The target is a DUF982 domain-containing protein from Rhizobiaceae. Its binding site is a mostly helical surface that mixes hydrophobic and charged side chains, with an acidic loop alongside. The starting design was a 94-residue helical minibinder.

Target sequence: MRQTAHFRPVGLASMGLGHYAVINSVWDAARTLLHEWPVDDGEDYFEAVKSCLDAIIGDLPPDEVRASFIRAAHEAGISVIEAAD

Starting binder sequence: VAKKRKKLSSKARTEILREALAIALRYREKGDEKAAIREILRLIARHGLSFEEMKERFELESIRRIFRLYLKENPGSFTPEEIAEADRIEAAAQ

Folding the sequences together gives this model.
């Protein structure tokens, strides 16, 4: 649990809060999936939750969490703003 | 005939993983990884799932690996009940 858990930022828009959130760590992604997500099931949602857990207690690279998190956001209809083209 | 595809609903699987993730978040600020693993093992037992069934159904290889490492290096860190549960999980993995 003391491993580096940061990744390139992900912007989330359309969260219903009037501004977007910027997510740049496995911990922030996990918190968002648990407490601020519009759904609580779905294939991509399941994979994102699993990837967060695998990164926290195992060796899954944070960049793989980022990728699964983005897919879960698309599945949920959340607009994603990435740094890369 | 049957493969290894089990029939826990997608929702039930997701809820178990959500609970496990919530446990990990709660112990983050304490830096108490052993407490997190102990509580995740209790979660597995509460749902009536062996550790191997959790691994097979949820692909949580990291949980099994971390538990083995913690028990092996910290044998006095768990209660007798937790150790007995871990022994059942390890035996089922063989």
């Amino acid at each position: 649990m003391r491993q580096t858990a940061h990744f390139r930022p992900v912007g989330l828009a359309s969260m219903g809060l009037g501004h977007y959130a910027v997510i740049n760590s496995v911990w922030d992604a996990a918190r968002t999936l648990l407490h601020e997500w519009p759904v609580d099931d779905g294939e991509d949602y399941f994979e994102a939750v699993k990837s967060c857990l695998d990164a926290i207690i195992g060796d899954l690279p944070p960049d793989e969490v980022r990728a699964s998190f983005i897919r879960a956001a698309h599945e949920a209809g959340i607009s994603v703003i990435e740094a890369a083209d | 005939v049957a493969k290894k595809r089990k029939k826990l609903s997608s929702k039930a699987r997701t809820e178990i993983l959500r609970e496990a993730l919530a446990i990990a978040l709660r112990y983050r600020e304490k830096g108490d990884e052993k407490a997190a693993i102990r509580e995740i093992l209790r979660l597995i037992a509460r749902h009536g799932l062996s550790f191997e069934e959790m691994k097979e159904r949820f692909e949580l290889e990291s949980i099994r690996r971390i538990f083995r490492l913690y028990l092996k290096e910290n044998p006095g860190s768990f209660t007798p009940e937790e150790i007995a549960e871990a022994d059942r999980i390890e035996a089922a993995a063989q």

All structures and binding outcomes here came from computation, not experiment. Each round made replacements in the baseline, the best design up to that point. Residues belong to the binder unless marked as the target's.

Round 1 combined R18N, A20D, L21E and R28Q, all in helix 1, and predicted binding was far weaker. In the baseline, L21 lay among target A30, L34, V49, C52 and L53. A20 touched target L53, R18 hydrogen-bonded to target Y45, and R28 rested on target W27. The variant had no reliable pose. Burying carboxylates is costly, so the acids at 20 and 21 were plausible culprits.

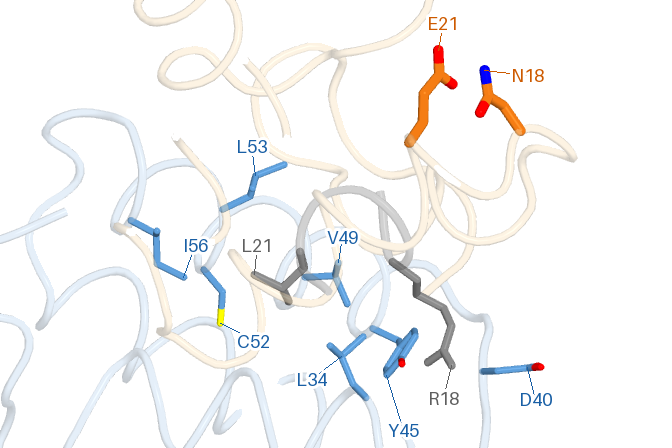
L21E and R18N overlaid on the earlier pose near target L34, Y45 and L53, with old side chains gray, new ones orange and target residues blue. Throughout, dashed lines are the polar contacts of just the one model drawn; the text counts only contacts that most of the models share.

Round 2 tried L21F and R28L, which were computed to be strongly unfavorable. Again the binder found no dependable placement. Phenylalanine is hydrophobic but bulkier and more rigid than leucine, so it may have overfilled the space at 21, although R28L could also have contributed.

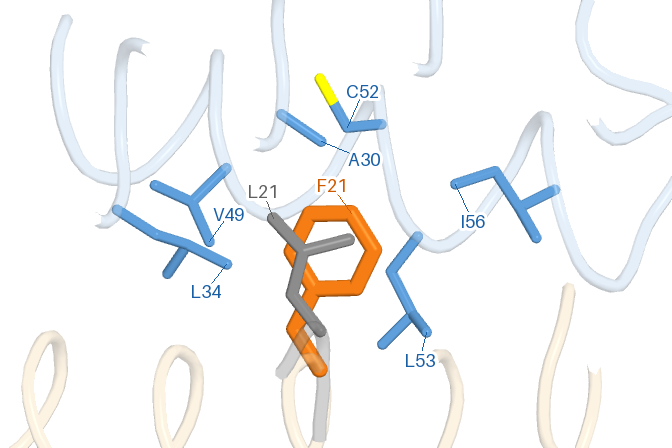
L21F among target A30, L34, V49 and L53.

In round 3, L25M in helix 1 and E33W in helix 2 left predicted binding essentially unchanged. The flexible methionine kept leucine's contacts with target W27 and A30 and also reached target R31. W33 gave up the glutamate's contact with target M1 and only grazed target I57. With no net gain, the baseline stayed.

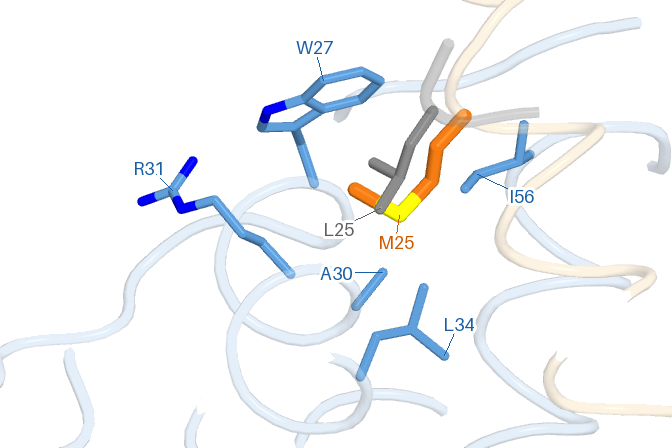
L25M beside target W27, A30 and R31.

Round 4 introduced A24D, R28F, A36V and F58Q, a set predicted to destabilize the complex. F28 still lay against target W27, and helix 2's V36 made no lasting contact. D24 brought a charge near target W27 and L53, while Q58 in helix 3 lost the phenylalanine's packing against target F46. Both changes put polar groups near hydrophobic surface, a possible cause of the loss.

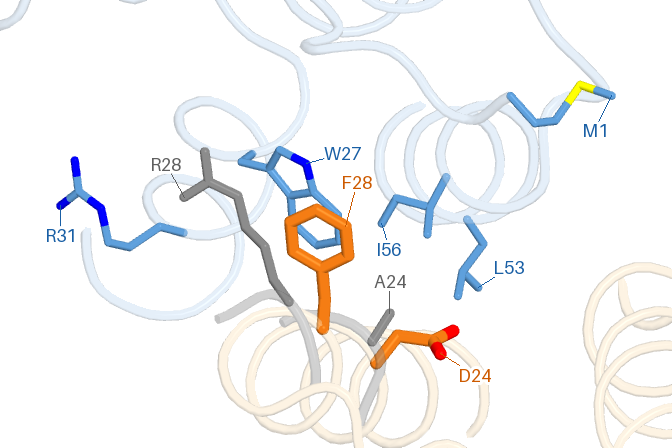
A24D and R28F near target W27, R31 and L53.

Round 5 paired L21N with R65S and gave a large predicted loss. No trustworthy pose emerged. Serine could not reproduce the salt bridge from R65, in helix 4, to target D59. Asparagine at 21 would also have put an amide where its hydrogen bonds were hard to satisfy, perhaps the greater cost.

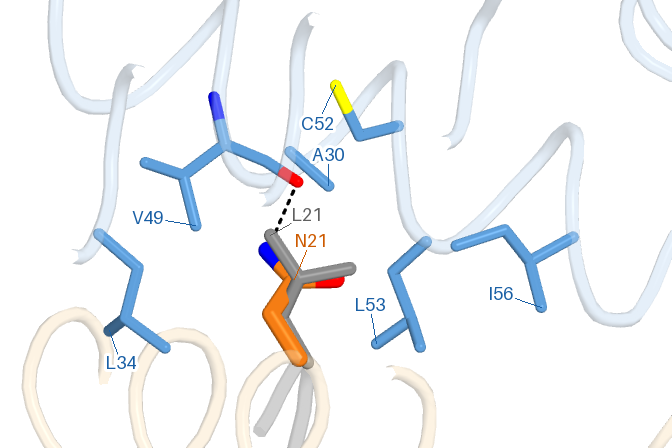
L21N among target L34, V49, C52 and L53.

The round 6 replacements, E15S, R18M and L25F, were expected to reduce affinity sharply. Removing E15 might have eased repulsion from target D40, but methionine lacked R18's charged, hydrogen-bonding tip, and phenylalanine added bulk beside target W27 and A30. The pose was too uncertain to show which of these helix 1 changes mattered.

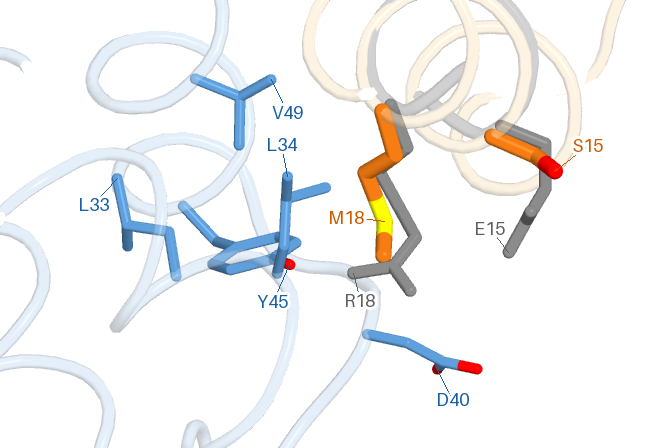
R18M and E15S near target L34, D40 and Y45.

With R18V and A20R in round 7, predicted binding was weaker. V18 packed against target L34, Y45 and V49 without arginine's hydrogen bond, and R20 took over alanine's contact with target L53. The binder shifted, separating F58 from target F46. A long, charged side chain may have fitted poorly at 20, and valine is also less suited to a helix.

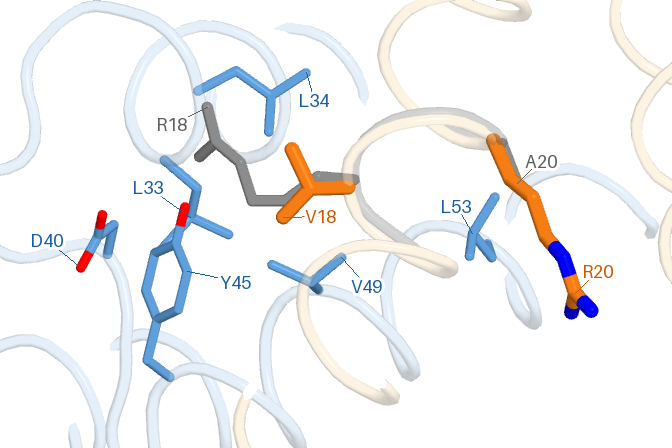
R18V and A20R near target L34, Y45, V49 and L53.

Round 8 made L21I, A24R and I66L, and the computed result was highly unfavorable. The pose could not be resolved. Isoleucine branches closer to the backbone than leucine, R24 needed room beside target W27 and I56, and L66 reshaped helix 4's contact with target I57. Every variant that replaced L21 had fared badly, suggesting a close fit there, though each carried other changes.

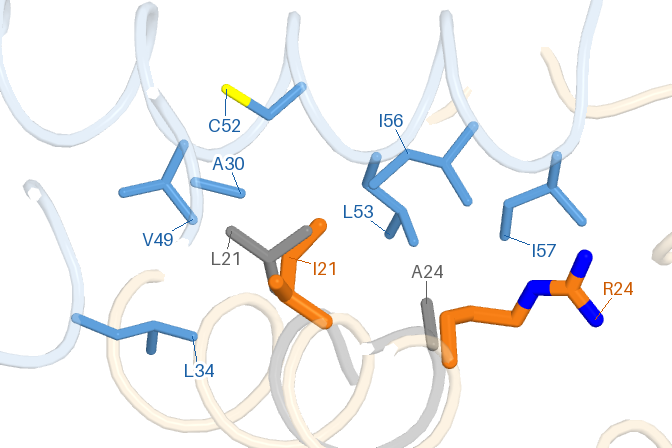
L21I and A24R near target V49, L53, I56 and I57.

Round 9 brought A20I and R28Y, which were predicted to stabilize the complex. I20 offered target L53 more hydrophobic surface than alanine had. Y28 kept the contact with target W27, reached target I56 and I57, and removed a positive charge from beside target R31. Farther along helix 1, K11 and T14 gained hydrogen bonds to target D41. Better hydrophobic coverage was a likely explanation, and both replacements entered the baseline.

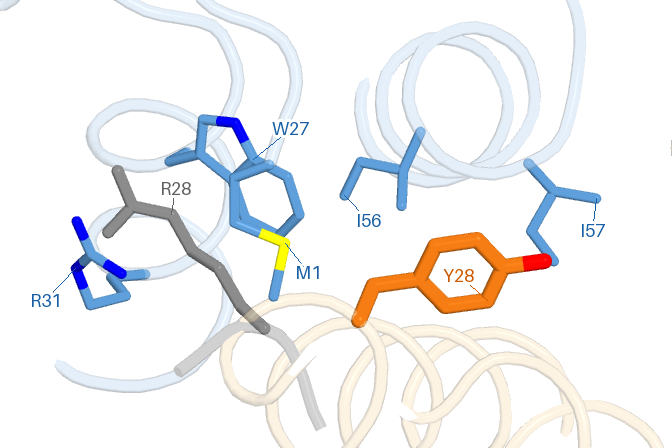
R28Y near target W27, R31, I56 and I57.

In round 10, I37V, L60S and S62G produced a predicted gain. Position 37 in helix 2 made no stable target contact before or after. In the loop preceding helix 4, S60 traded leucine's packing on target L53 for contact with target K50 and a hydrogen bond to target D54. G62 bonded to the same aspartate through its backbone, where serine had used its side chain. Small residues may have let the start of helix 4 settle around that carboxylate. All three were carried forward.

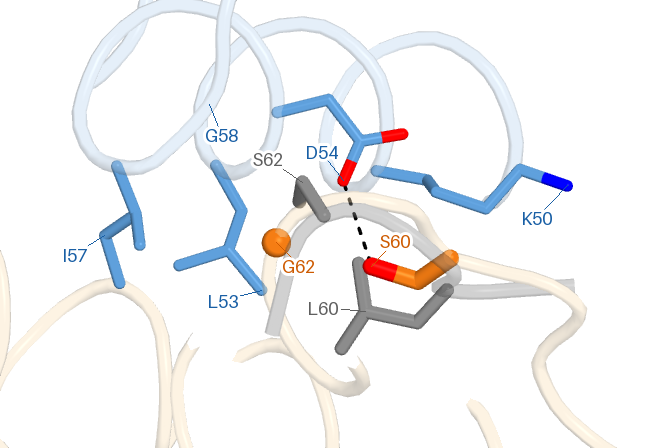
S62G and L60S near target K50, L53 and D54.

Round 11 tested S10K, E61P and G62S, and the combination was computed to be unfavorable. K10 in helix 1 formed a salt bridge with target E43, and S62 added contacts with target D54, I57 and G58. However, proline has no backbone NH, so P61 could not keep the glutamate's backbone hydrogen bond to target D54. T14 also lost its hold on target D41. These losses may have outweighed the additions.

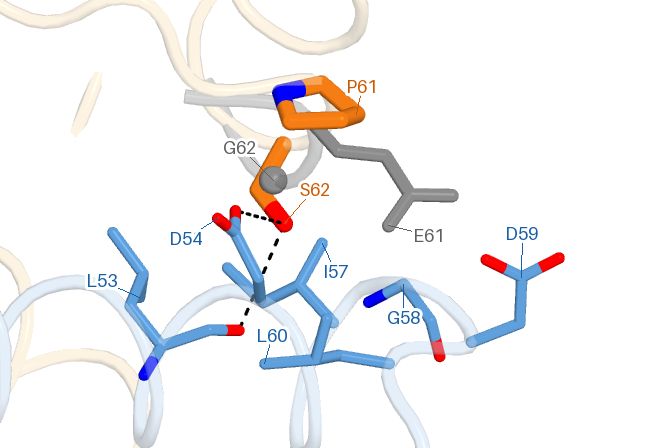
G62S and E61P near target D54, I57 and G58.

For round 12, the replacements were K11D, R13S, E59Q and R65N, and they were expected to reduce affinity. D11 lost lysine's salt bridge with target D40 and put a negative charge near target D41. The shorter S13 and N65 largely withdrew from target F46 and I57, respectively, while loop position 59 remained marginal. Charge repulsion and thinner packing both offered explanations.

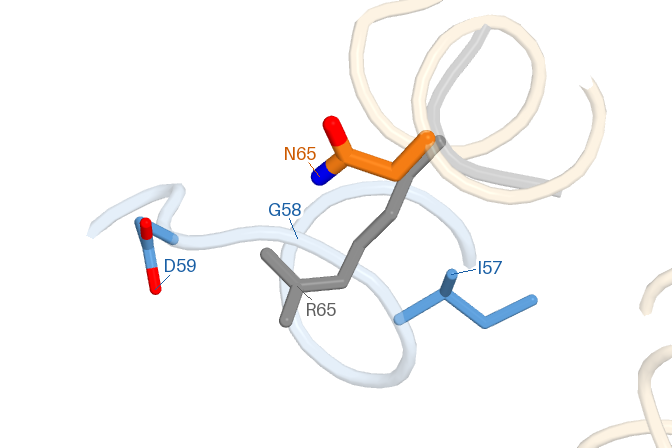
R65N beside target I57, G58 and D59.

Round 13 combined Y28L with L69E, and predicted binding weakened. L28 contacted target M1 and Q3, abandoning the tyrosine's patch of target W27, I56 and I57. L25 lost target I56 as well. Position 69 in helix 4 had no steady target contact in either form, so Y28L was the likelier cause, though an effect of E69 on the fold remained possible.

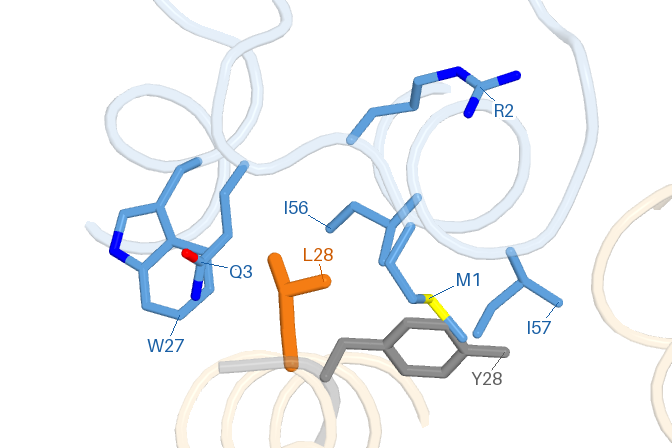
Y28L near target M1, Q3, W27, I56 and I57.

In round 14, E15Q and F58L were predicted to destabilize the complex. Q15 removed a negative charge near target D40, a seemingly helpful change. L58 still touched target F46 but lost the backbone hydrogen bond to target K50, and backbone-mediated bonds from E61 and R65 to the target also disappeared. The aromatic ring may have helped position this whole stretch.

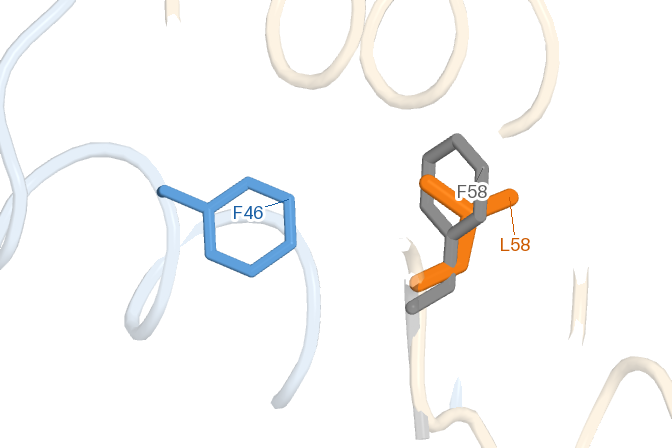
F58L beside target F46.

Round 15 applied R18K, E29G, E59K and S77A, which together were expected to enhance affinity. K18 gave up arginine's hydrogen bonds but packed against target L34, Y45 and V49. G29 in helix 1 lost a salt bridge with target R31, K59 gained a backbone hydrogen bond to target K50, and loop residue 77 stayed off the interface. The contacts did not clearly explain the gain, though added positive charge may have suited the site's acidic residues. This variant became the baseline.

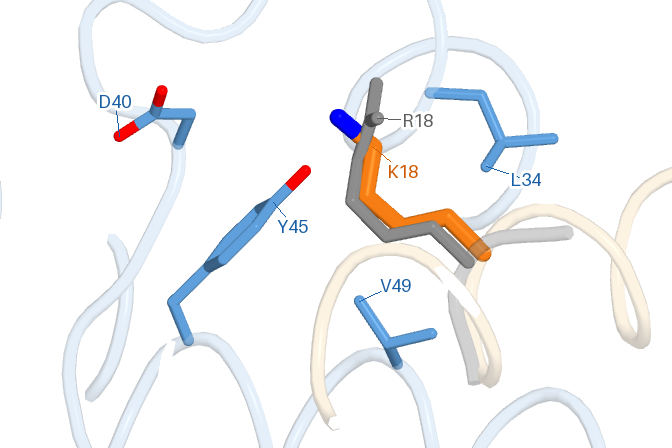
R18K near target L34, D40, Y45 and V49.

Round 16 tried F58L with E61K, and predicted binding was much weaker. K61 kept the backbone bond to target D54 and added a salt bridge with target D59. L58, however, only brushed target F46 and K50, losing both the packing and the backbone bond. Together with rounds 4 and 14, this pointed to a preference for phenylalanine at 58, although it was never replaced alone.

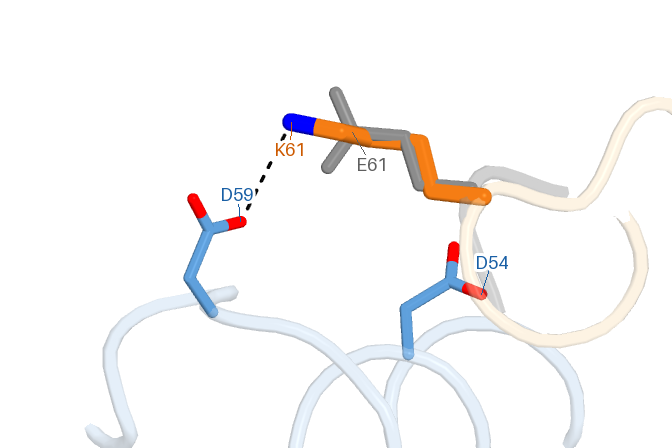
E61K near target D54 and D59.

The best design was that of round 15, with predicted binding far stronger than the starting design's and a confidently modelled interface. It carried R18K, A20I, R28Y, E29G, I37V, E59K, L60S, S62G and S77A.

Final binder sequence: VAKKRKKLSSKARTEILKEILAIALRYYGKGDEKAAVREILRLIARHGLSFEEMKERFKSEGIRRIFRLYLKENPGAFTPEEIAEADRIEAAAQ

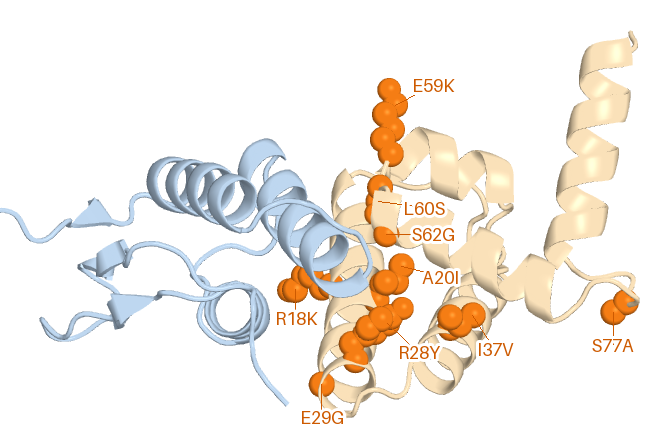
The final complex, with the target pale blue, the binder pale orange and side chains that differ from the start as orange spheres.

For this target, the predictions favor a hydrophobic face on helix 1. Leucine at 21 sits at its center, supported by L17, I20, A24 and L25, with tyrosine at 28 covering target I56 and I57. Lysine at 18 lays its long chain across target L34, Y45 and V49, while K11 and T14 meet target D40 and D41. Beyond this helix, they favor phenylalanine at 58 against target F46, serine at 60 and glycine at 62 around target D54, and R65 and I66 against target I57.

The changes to avoid, judging from these combined replacements, are substitutes for L21 or F58, charges at 20 or 24, an acid at 11, leucine at 28 and proline at 61. A new salt bridge was no guarantee of a predicted gain when packing or backbone hydrogen bonds were lost alongside it.